Minibinder mutants against the UPF0235 protein Cwoe_5214

The target was the UPF0235 protein Cwoe_5214 from Actinomycetota, or possibly one domain of it.

Target sequence: MGDLRVRLQPRAKRNEIVGERDGALVVRVTAPPVDGKANAALCRLLAKALGVAPSTVTVVRGQSARDKVVHVDAVETGVALHRLVDGT

Starting binder sequence: SNALREQAEFYRRMIRELSEASSEEEKRAILEEGIRRYGEIREFAEEAARAAGGKQILLLFLLKQFLRARIAKLERQQ

In silico complex, binder last:
């Protein structure tokens, strides 16, 4: 449904959705990898790109690892697909 | 651009065909074509995202994950 494998790169120069590598979405955030700050920044960045509330994007596995699984609400995934169609 | 619009039209049609499909074999074929089409446009979308902030990459990656999940669900039902 809305589960994404993500490779998070913290302490980057800028927030950036880089691309797919080896089945995972590579994402850079400026936040440090402490106290959940990098995870929060990741969820906010993805939510902003999708135009959805940050609460719809959550880290569900790998909270302390660079390789993570992130859940996007299934309803919001359907909205995101529609936006791909209309947002060109 | 026109290429992204054509891909979006493909995926809109694919979703409609899935809703109308009557057999698991038909659904799997539709989903597998969607995965193949993602592979064709990913590099183009990544190149474009350098200028546009990565939204298109994220949306396409989400679509691929959705398609894979649907295929996995069909396999478990067999």
């Amino acid at each position: 449904m809305g589960d994404l494998r993500v490779r998070l790169q913290p302490r980057a120069k800028r927030n950036e959705i880089v691309g797919e590598r080896d089945g995972a979405l590579v994402v850079r955030v400026t936040a440090p990898p402490v106290d959940g700050k990098a995870n929060a920044a990741l969820c906010r960045l993805l939510a902003k790109a999708l135009g959805v509330a940050p609460s719809t994007v959550t880290v569900v596995r790998g909270q302390s690892a660079r390789d993570k699984v992130v859940h996007v609400d299934a309803v919001e995934t359907g909205v995101a697909l529609h936006r791909l169609v209309d947002g060109t | 651009s026109n290429a992204l619009r054509e891909q979006a039209e493909f995926y809109r049609r694919m979703i409609r065909e899935l809703s109308e499909a009557s057999s698991e074999e038909e659904k799997r074929a539709i989903l597998e074509e969607g995965i193949r089409r993602y592979g064709e446009i990913r590099e183009f979308a990544e190149e474009a995202a350098r200028a546009a902030g990565g939204k298109q990459i994220l949306l396409l990656f989400l679509l691929k994950q959705f398609l894979r999940a649907r295929i996995a669900k069909l396999e478990r039902q067999q």

All structures and changes in binding described here were predicted by computation, and none was measured.

The first mutant combined R12V and Y38R, and it ranked lower than the starting design. Binder R12, in helix 1, had rested against target V85 and formed a salt bridge with D86, while binder Y38, in a loop, had hydrogen-bonded to target E20. The mutant could not be placed reliably on the target. Valine cannot form a salt bridge, but either mutation may have been responsible.

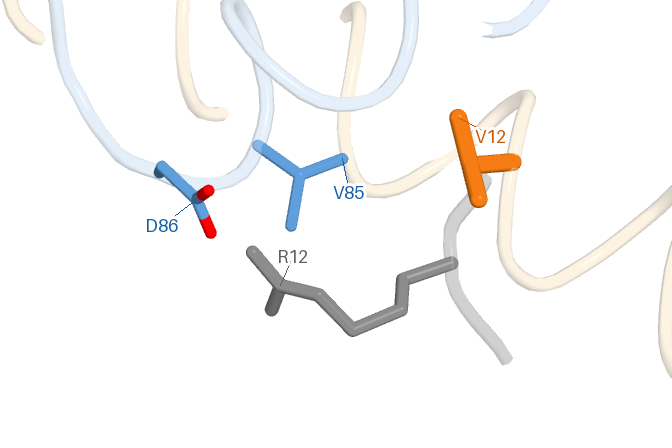
R12V near target V85 and D86, with the old side chain in gray, the new one in orange and target residues in blue. The close-ups each come from a single predicted structure, whose polar contacts are dashed; some don't hold up in repeat predictions, and the text doesn't count them.

R12M with L58K ranked far lower and gave no dependable model of the complex. Binder L58, in helix 4, had sat against target I17, L46 and L50. A charged lysine would probably be costly to bury in that hydrophobic patch, although the binder also gave up its arginine at position 12 again.

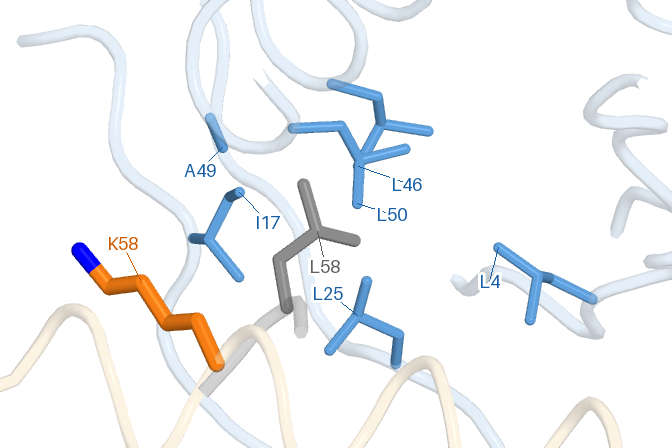
L58K among target L4, I17, L25, L46, A49 and L50.

Pairing L58W with F61R also ranked far lower, leaving the binding mode uncertain. Binder F61 had lain against target L4, E20, G23, A24 and L25. Tryptophan may have been too bulky at position 58, and arginine may have been a poor substitute for a nonpolar ring, even near an acidic residue.

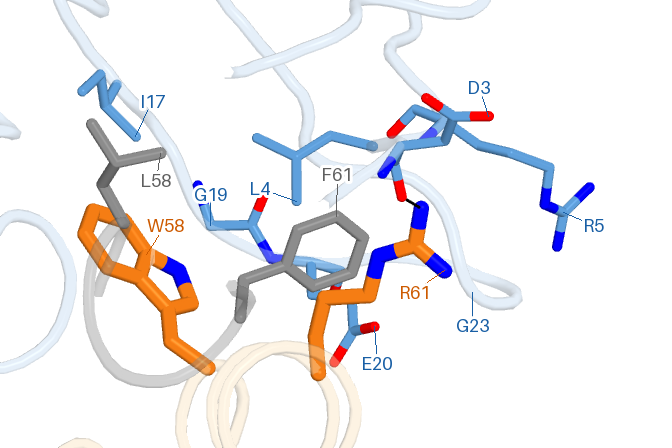
F61R and L58W with target D3, L4, R5, I17, G19, E20 and G23.

The R5D and Y38V mutant ranked lower, and its position on the target was unresolved. Binder R5 had made no consistent contact, whereas valine at position 38 could not reproduce the tyrosine's hydrogen bond to target E20. That loss was one possible cause, and the charge reversal in helix 1 was another.

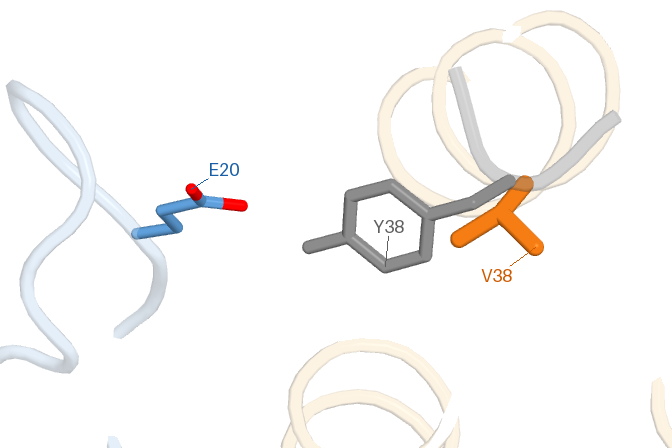
Y38V beside target E20.

Together, F10Y, K55R and F66Y ranked higher, and this mutant replaced the start as the working design. Binder K55 had only grazed target A49, but R55 hydrogen-bonded to the backbones of A49 and T88. Binder F66 had brushed target M1, while Y66 settled against target L81. Position 10 stayed out of the interface, and binder R50 gained a salt bridge with target E16. Arginine's reach and multiple donors suit backbone carbonyls, which may have helped, though no mutation was tested alone.

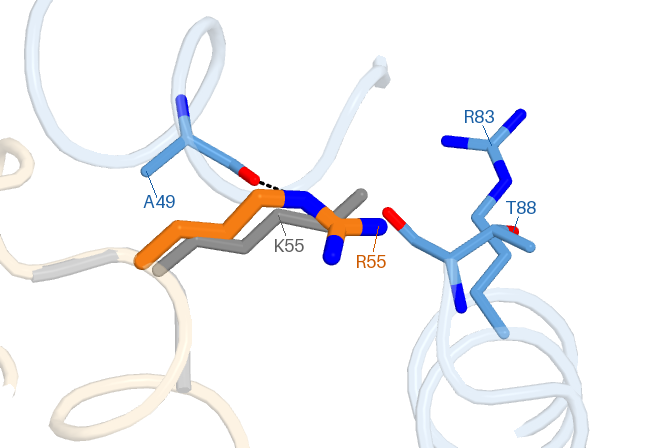
K55R with target A49, R83 and T88.

Adding L4K and G39P produced a mutant that ranked far lower and had no trustworthy placement. Neither binder position had been in steady contact with the target, so the contacts did not explain the drop. A disturbance of the binder's own fold was one possibility.

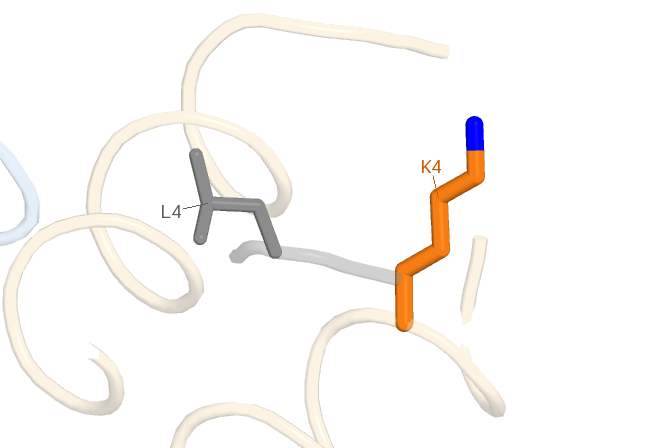
L4K, with the mutant laid onto the earlier design's pose and no target residue close enough to draw.

Y38K with G39P ranked far higher and became the working design. Binder K38 gave up the tyrosine's contacts with target E20, and neither new residue steadily touched the target. Instead, the binder shifted. Its E43 gained a salt bridge with target R83, and its F44 met target L81 and L84, while its R12 left target V85 and its R42 lost a hydrogen bond to the backbone of target E20. Proline at the start of helix 3 may have helped reposition that helix. Since G39P appeared in the previous mutant too, that drop probably involved L4K or the pairing of proline with Y38.

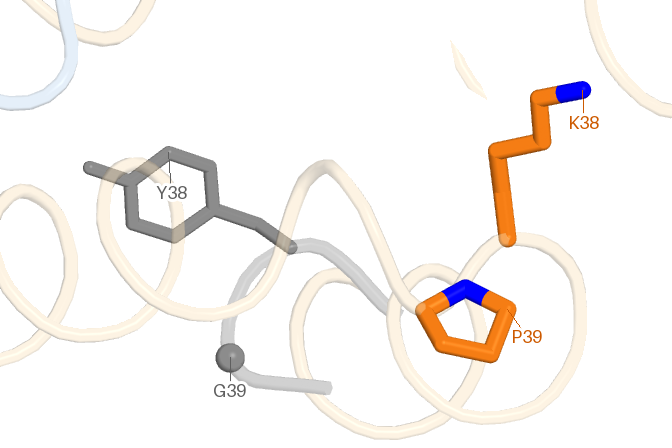
Y38K and G39P, with the old binder laid onto the new pose and no target residue close enough to draw.

The L58M and K64W mutant ranked far lower than the new working design, with no reliable complex to inspect. Tryptophan removed the charge through which binder K64 had paired with target E20. Methionine kept position 58 hydrophobic, but its longer, more flexible chain may have fitted target I17, L46 and L50 less well.

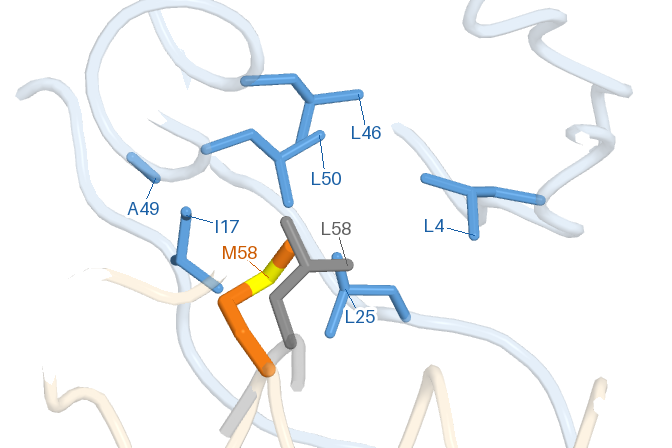
L58M with target L4, I17, L25, L46, A49 and L50.

F44Y, R55S and L58V together ranked far lower, again without a convincing placement. Binder F44 had covered target A80, L81 and L84, and binder R55 had bonded to the backbone of target A49. Serine was probably too short for that bond, and valine may have underfilled the space left by binder L58, but the effects could not be separated.

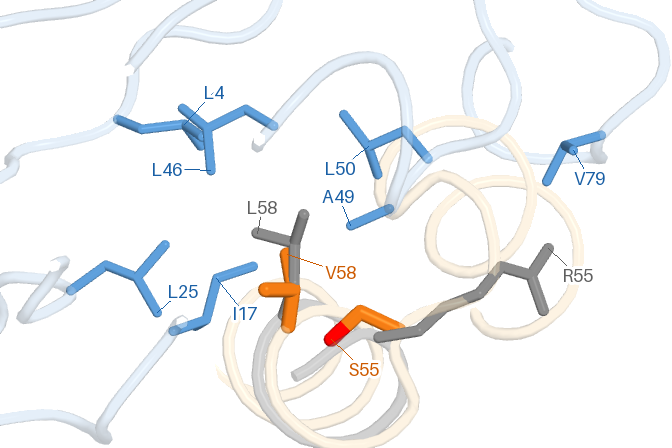
L58V and R55S, with the mutant laid onto the earlier design's pose, near target residues including I17, L46, A49 and L50.

With A52S and R70N the binder ranked higher, and both mutations entered the working design. Binder R70 had just skimmed target G87, and neither N70 nor the loop residue S52 made a lasting contact. Elsewhere, binder L58 lost touch with target L46, and binder L62 with target L81. These changes offered no clear reason for the gain.

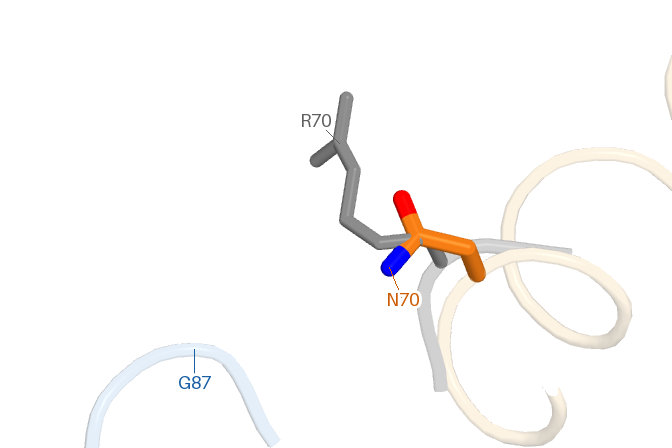
R70N near target G87.

K38Y and N70R restored two starting residues and ranked about the same, so the working design was kept. Neither position consistently contacted the target before or after. This suggested that the earlier gains had not depended strongly on K38 or N70, although opposing effects could have cancelled.

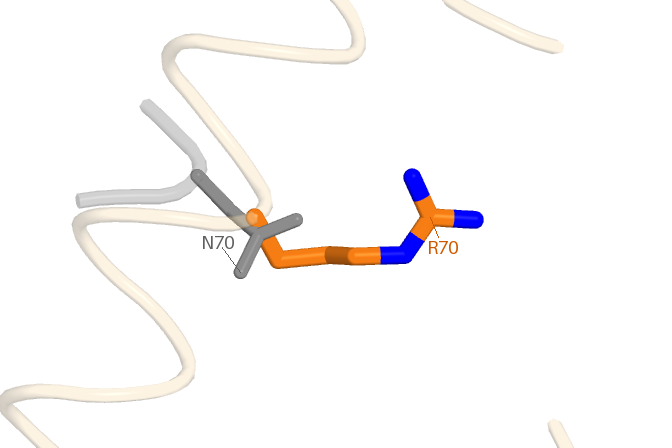
N70R, with no target residue close enough to draw.

The combination of F44I and F61W ranked lower. Binder I44 kept target L81 and L84 but lost A80. Binder W61 stayed in the phenylalanine's site and added a hydrogen bond to the backbone of target G23. Binder I57 picked up target V18, while binder Q65 lost its hydrogen bond to the backbone of target D3. The larger ring may have slightly unsettled helix 4.

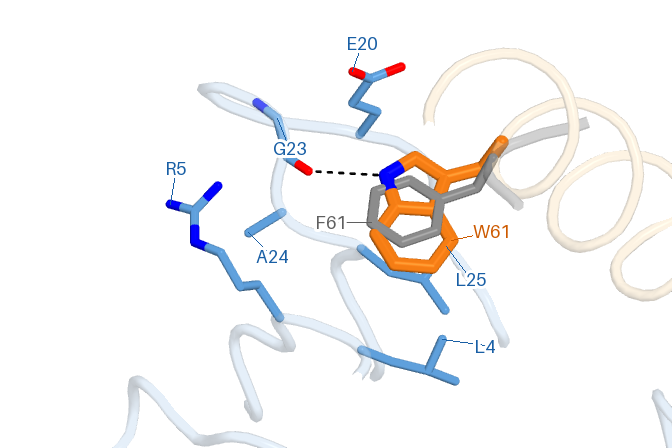
F61W among target L4, R5, E20, G23, A24 and L25.

A mutant carrying L58F, F61L and L62Y ranked far lower. Binder F58 reached beyond target I17 and L50 to L4, L25, L46 and A49, and binder Y62 touched target V72 as well as L4. Binder L61, however, kept only target L4 and L25. Binder I57 also left target I17, and binder R68 lost its salt bridge with target E20. The extra contacts may have reflected crowding more than a good fit.

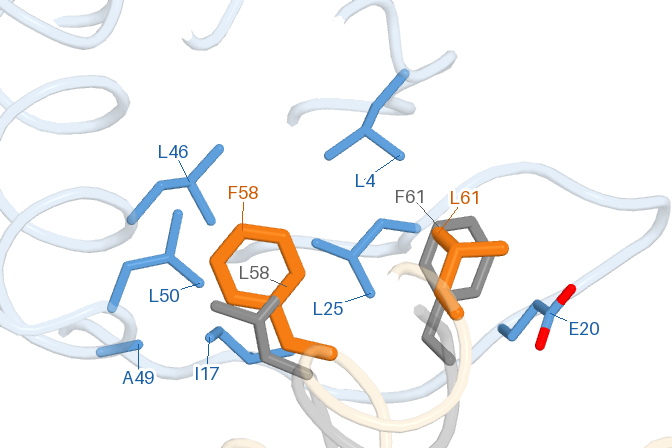
L58F and F61L with target L4, I17, E20, L25, L46, A49 and L50.

R55N plus Y66F ranked far lower as well. Binder N55 lost the bond to the backbone of target A49 and only brushed I17. Position 66 moved from target L84 and G87 to A80, L81 and L84. The binder shifted, taking its F44 off target A80 and L81 and its L58 off target I17. Asparagine may have been too short to anchor this end of helix 4.

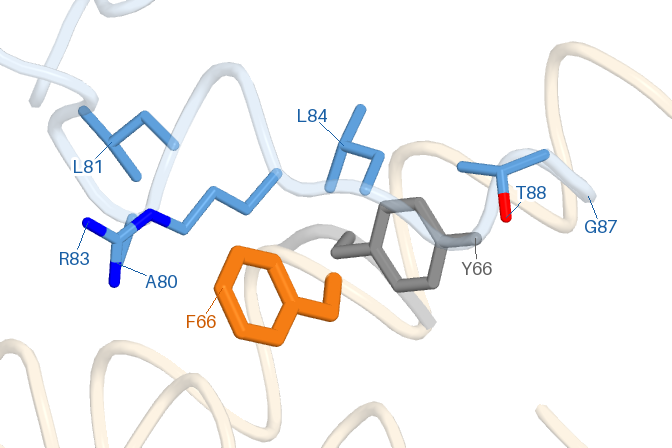
Y66F with target A80, L81, R83, L84, G87 and T88.

F44V and L63V left the ranking essentially unchanged and were not carried forward. Binder V44 still met target L81 and L84 but not A80, and binder V63 lost the leucine's contact with target L84. The bond from binder Q65 to target D3 also disappeared. This side of the interface seemed to tolerate smaller hydrophobic residues.

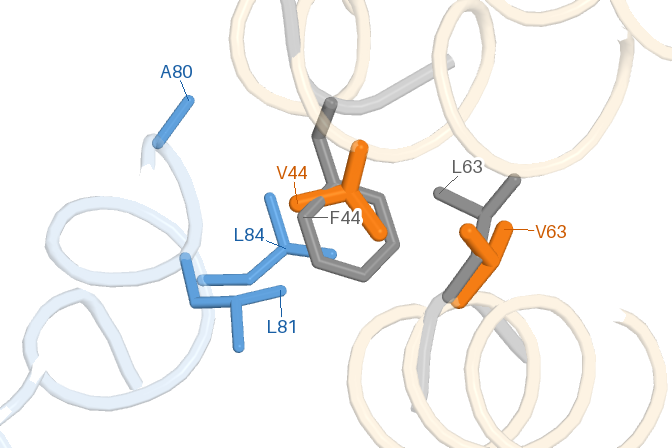
F44V and L63V beside target A80, L81 and L84.

When R55N came with I57V, the mutant ranked far lower. Binder V57 kept target I17 and G19 and added V18, but binder N55 again failed to bond to target A49. The binder moved, and its F44 lost target A80, L81 and L84. Two similar outcomes with different partners made R55N the likely cause.

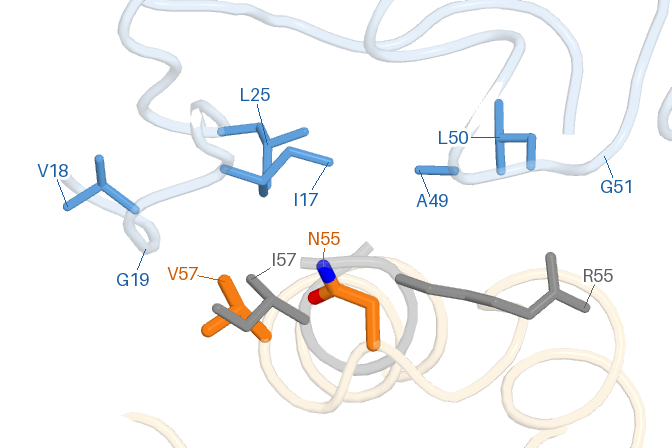
I57V and R55N near target I17, V18, G19, L25, A49, L50 and G51.

F61Y with R76K ranked lower. Binder Y61 hydrogen-bonded to the backbones of target R5 and G23 but no longer nestled against G23 and A24, and position 76 remained outside the interface. Binder Q65 lost its bond to target D3, though that loss had been tolerated with F44V and L63V. The new polar contacts apparently did not make up for phenylalanine's fit.

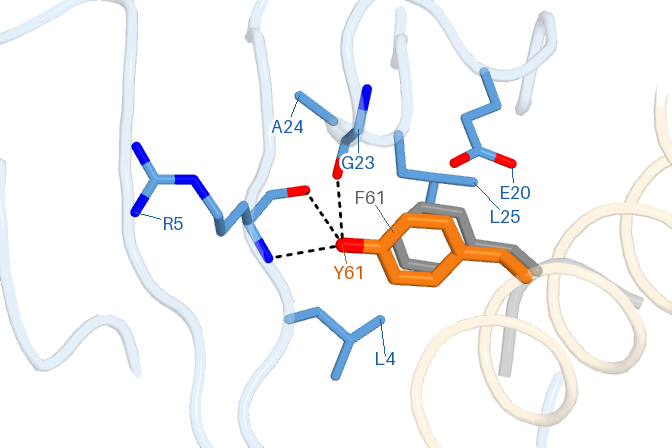
F61Y among target L4, R5, E20, G23, A24 and L25.

The F61W and R68L mutant likewise ranked lower. Binder W61 formed hydrogen bonds to target E20 and the G23 backbone, but binder L68 could not keep the salt bridge to E20. Binder F44 lost target A80, and binder Q65 lost target D3. The missing charge may have contributed, although every mutant that replaced F61 had ranked below its parent.

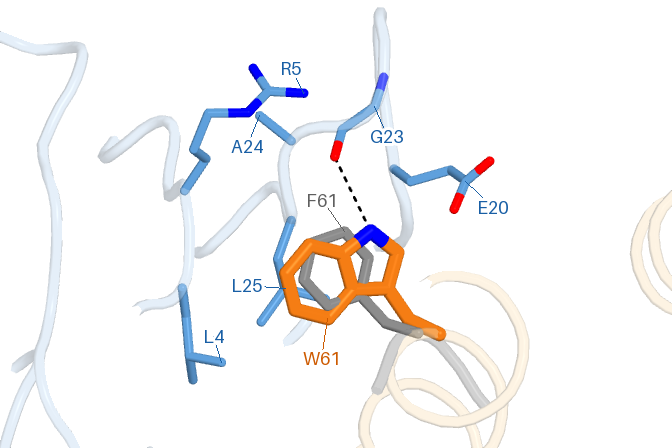
F61W with target L4, R5, E20, G23, A24 and L25.

F44Y, R55Q and A69L ranked about level with the working design and were not adopted. Binder Y44 retained target A80, L81 and L84, while binder L69 lost the alanine's contact with target T88. Binder Q55 preserved the hydrogen bond to the backbone of target A49. Glutamine is neutral and longer than asparagine, so reach and hydrogen bonding appeared to matter more here than charge.

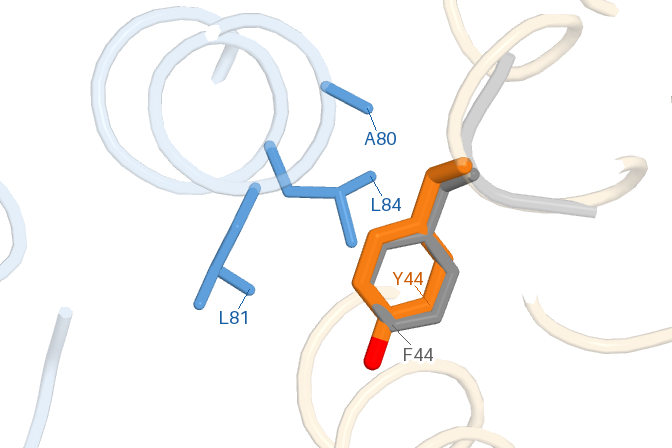
F44Y beside target A80, L81 and L84.

The best design overall was the one reached with A52S and R70N. It carried F10Y, Y38K, G39P, A52S, K55R, F66Y and R70N, ranked far higher than the start, and had a confidently predicted interface.

Final binder sequence: SNALREQAEYYRRMIRELSEASSEEEKRAILEEGIRRKPEIREFAEEAARASGGRQILLLFLLKQYLRANIAKLERQQ

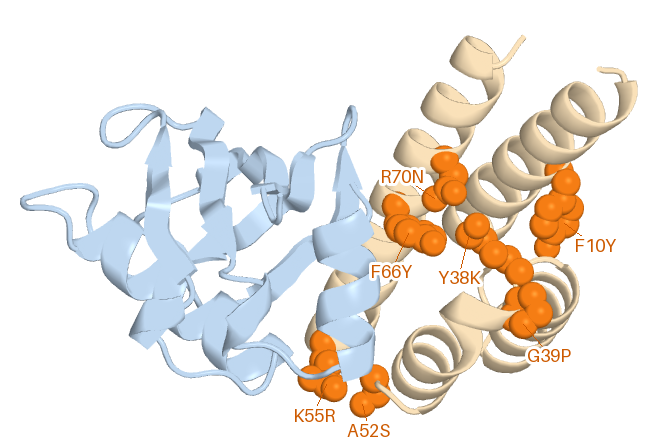
The whole final complex, with the target in pale blue, the binder in pale orange and side chains that differ from the start as orange spheres.

The predictions favored a binder whose helix 4 carried most of the interface. At its center were leucine at 58, against target I17 and L50, and phenylalanine at 61, against target L4, E20 and G23 to L25, flanked by binder I57 and L62. Position 55 did best with a long hydrogen-bond donor, arginine or glutamine, that reached the backbone of target A49. In the best design, binder K64 and R68 supplied positive charge to target E20, and binder Q65 bonded to the backbone of target D3.

Binder F44, L63 and Y66 covered the target helix around L81 and L84, where positions 44 and 63 tolerated smaller hydrophobic side chains. Binder F44 came into play when P39 and K38 were introduced, so residues outside the interface also mattered. Although mutations were always tested in combination, the predictions argued against changing the size, shape or charge of position 58, replacing F61 even to gain hydrogen bonds, shortening position 55 to asparagine or serine, and removing the positive charges facing target E20.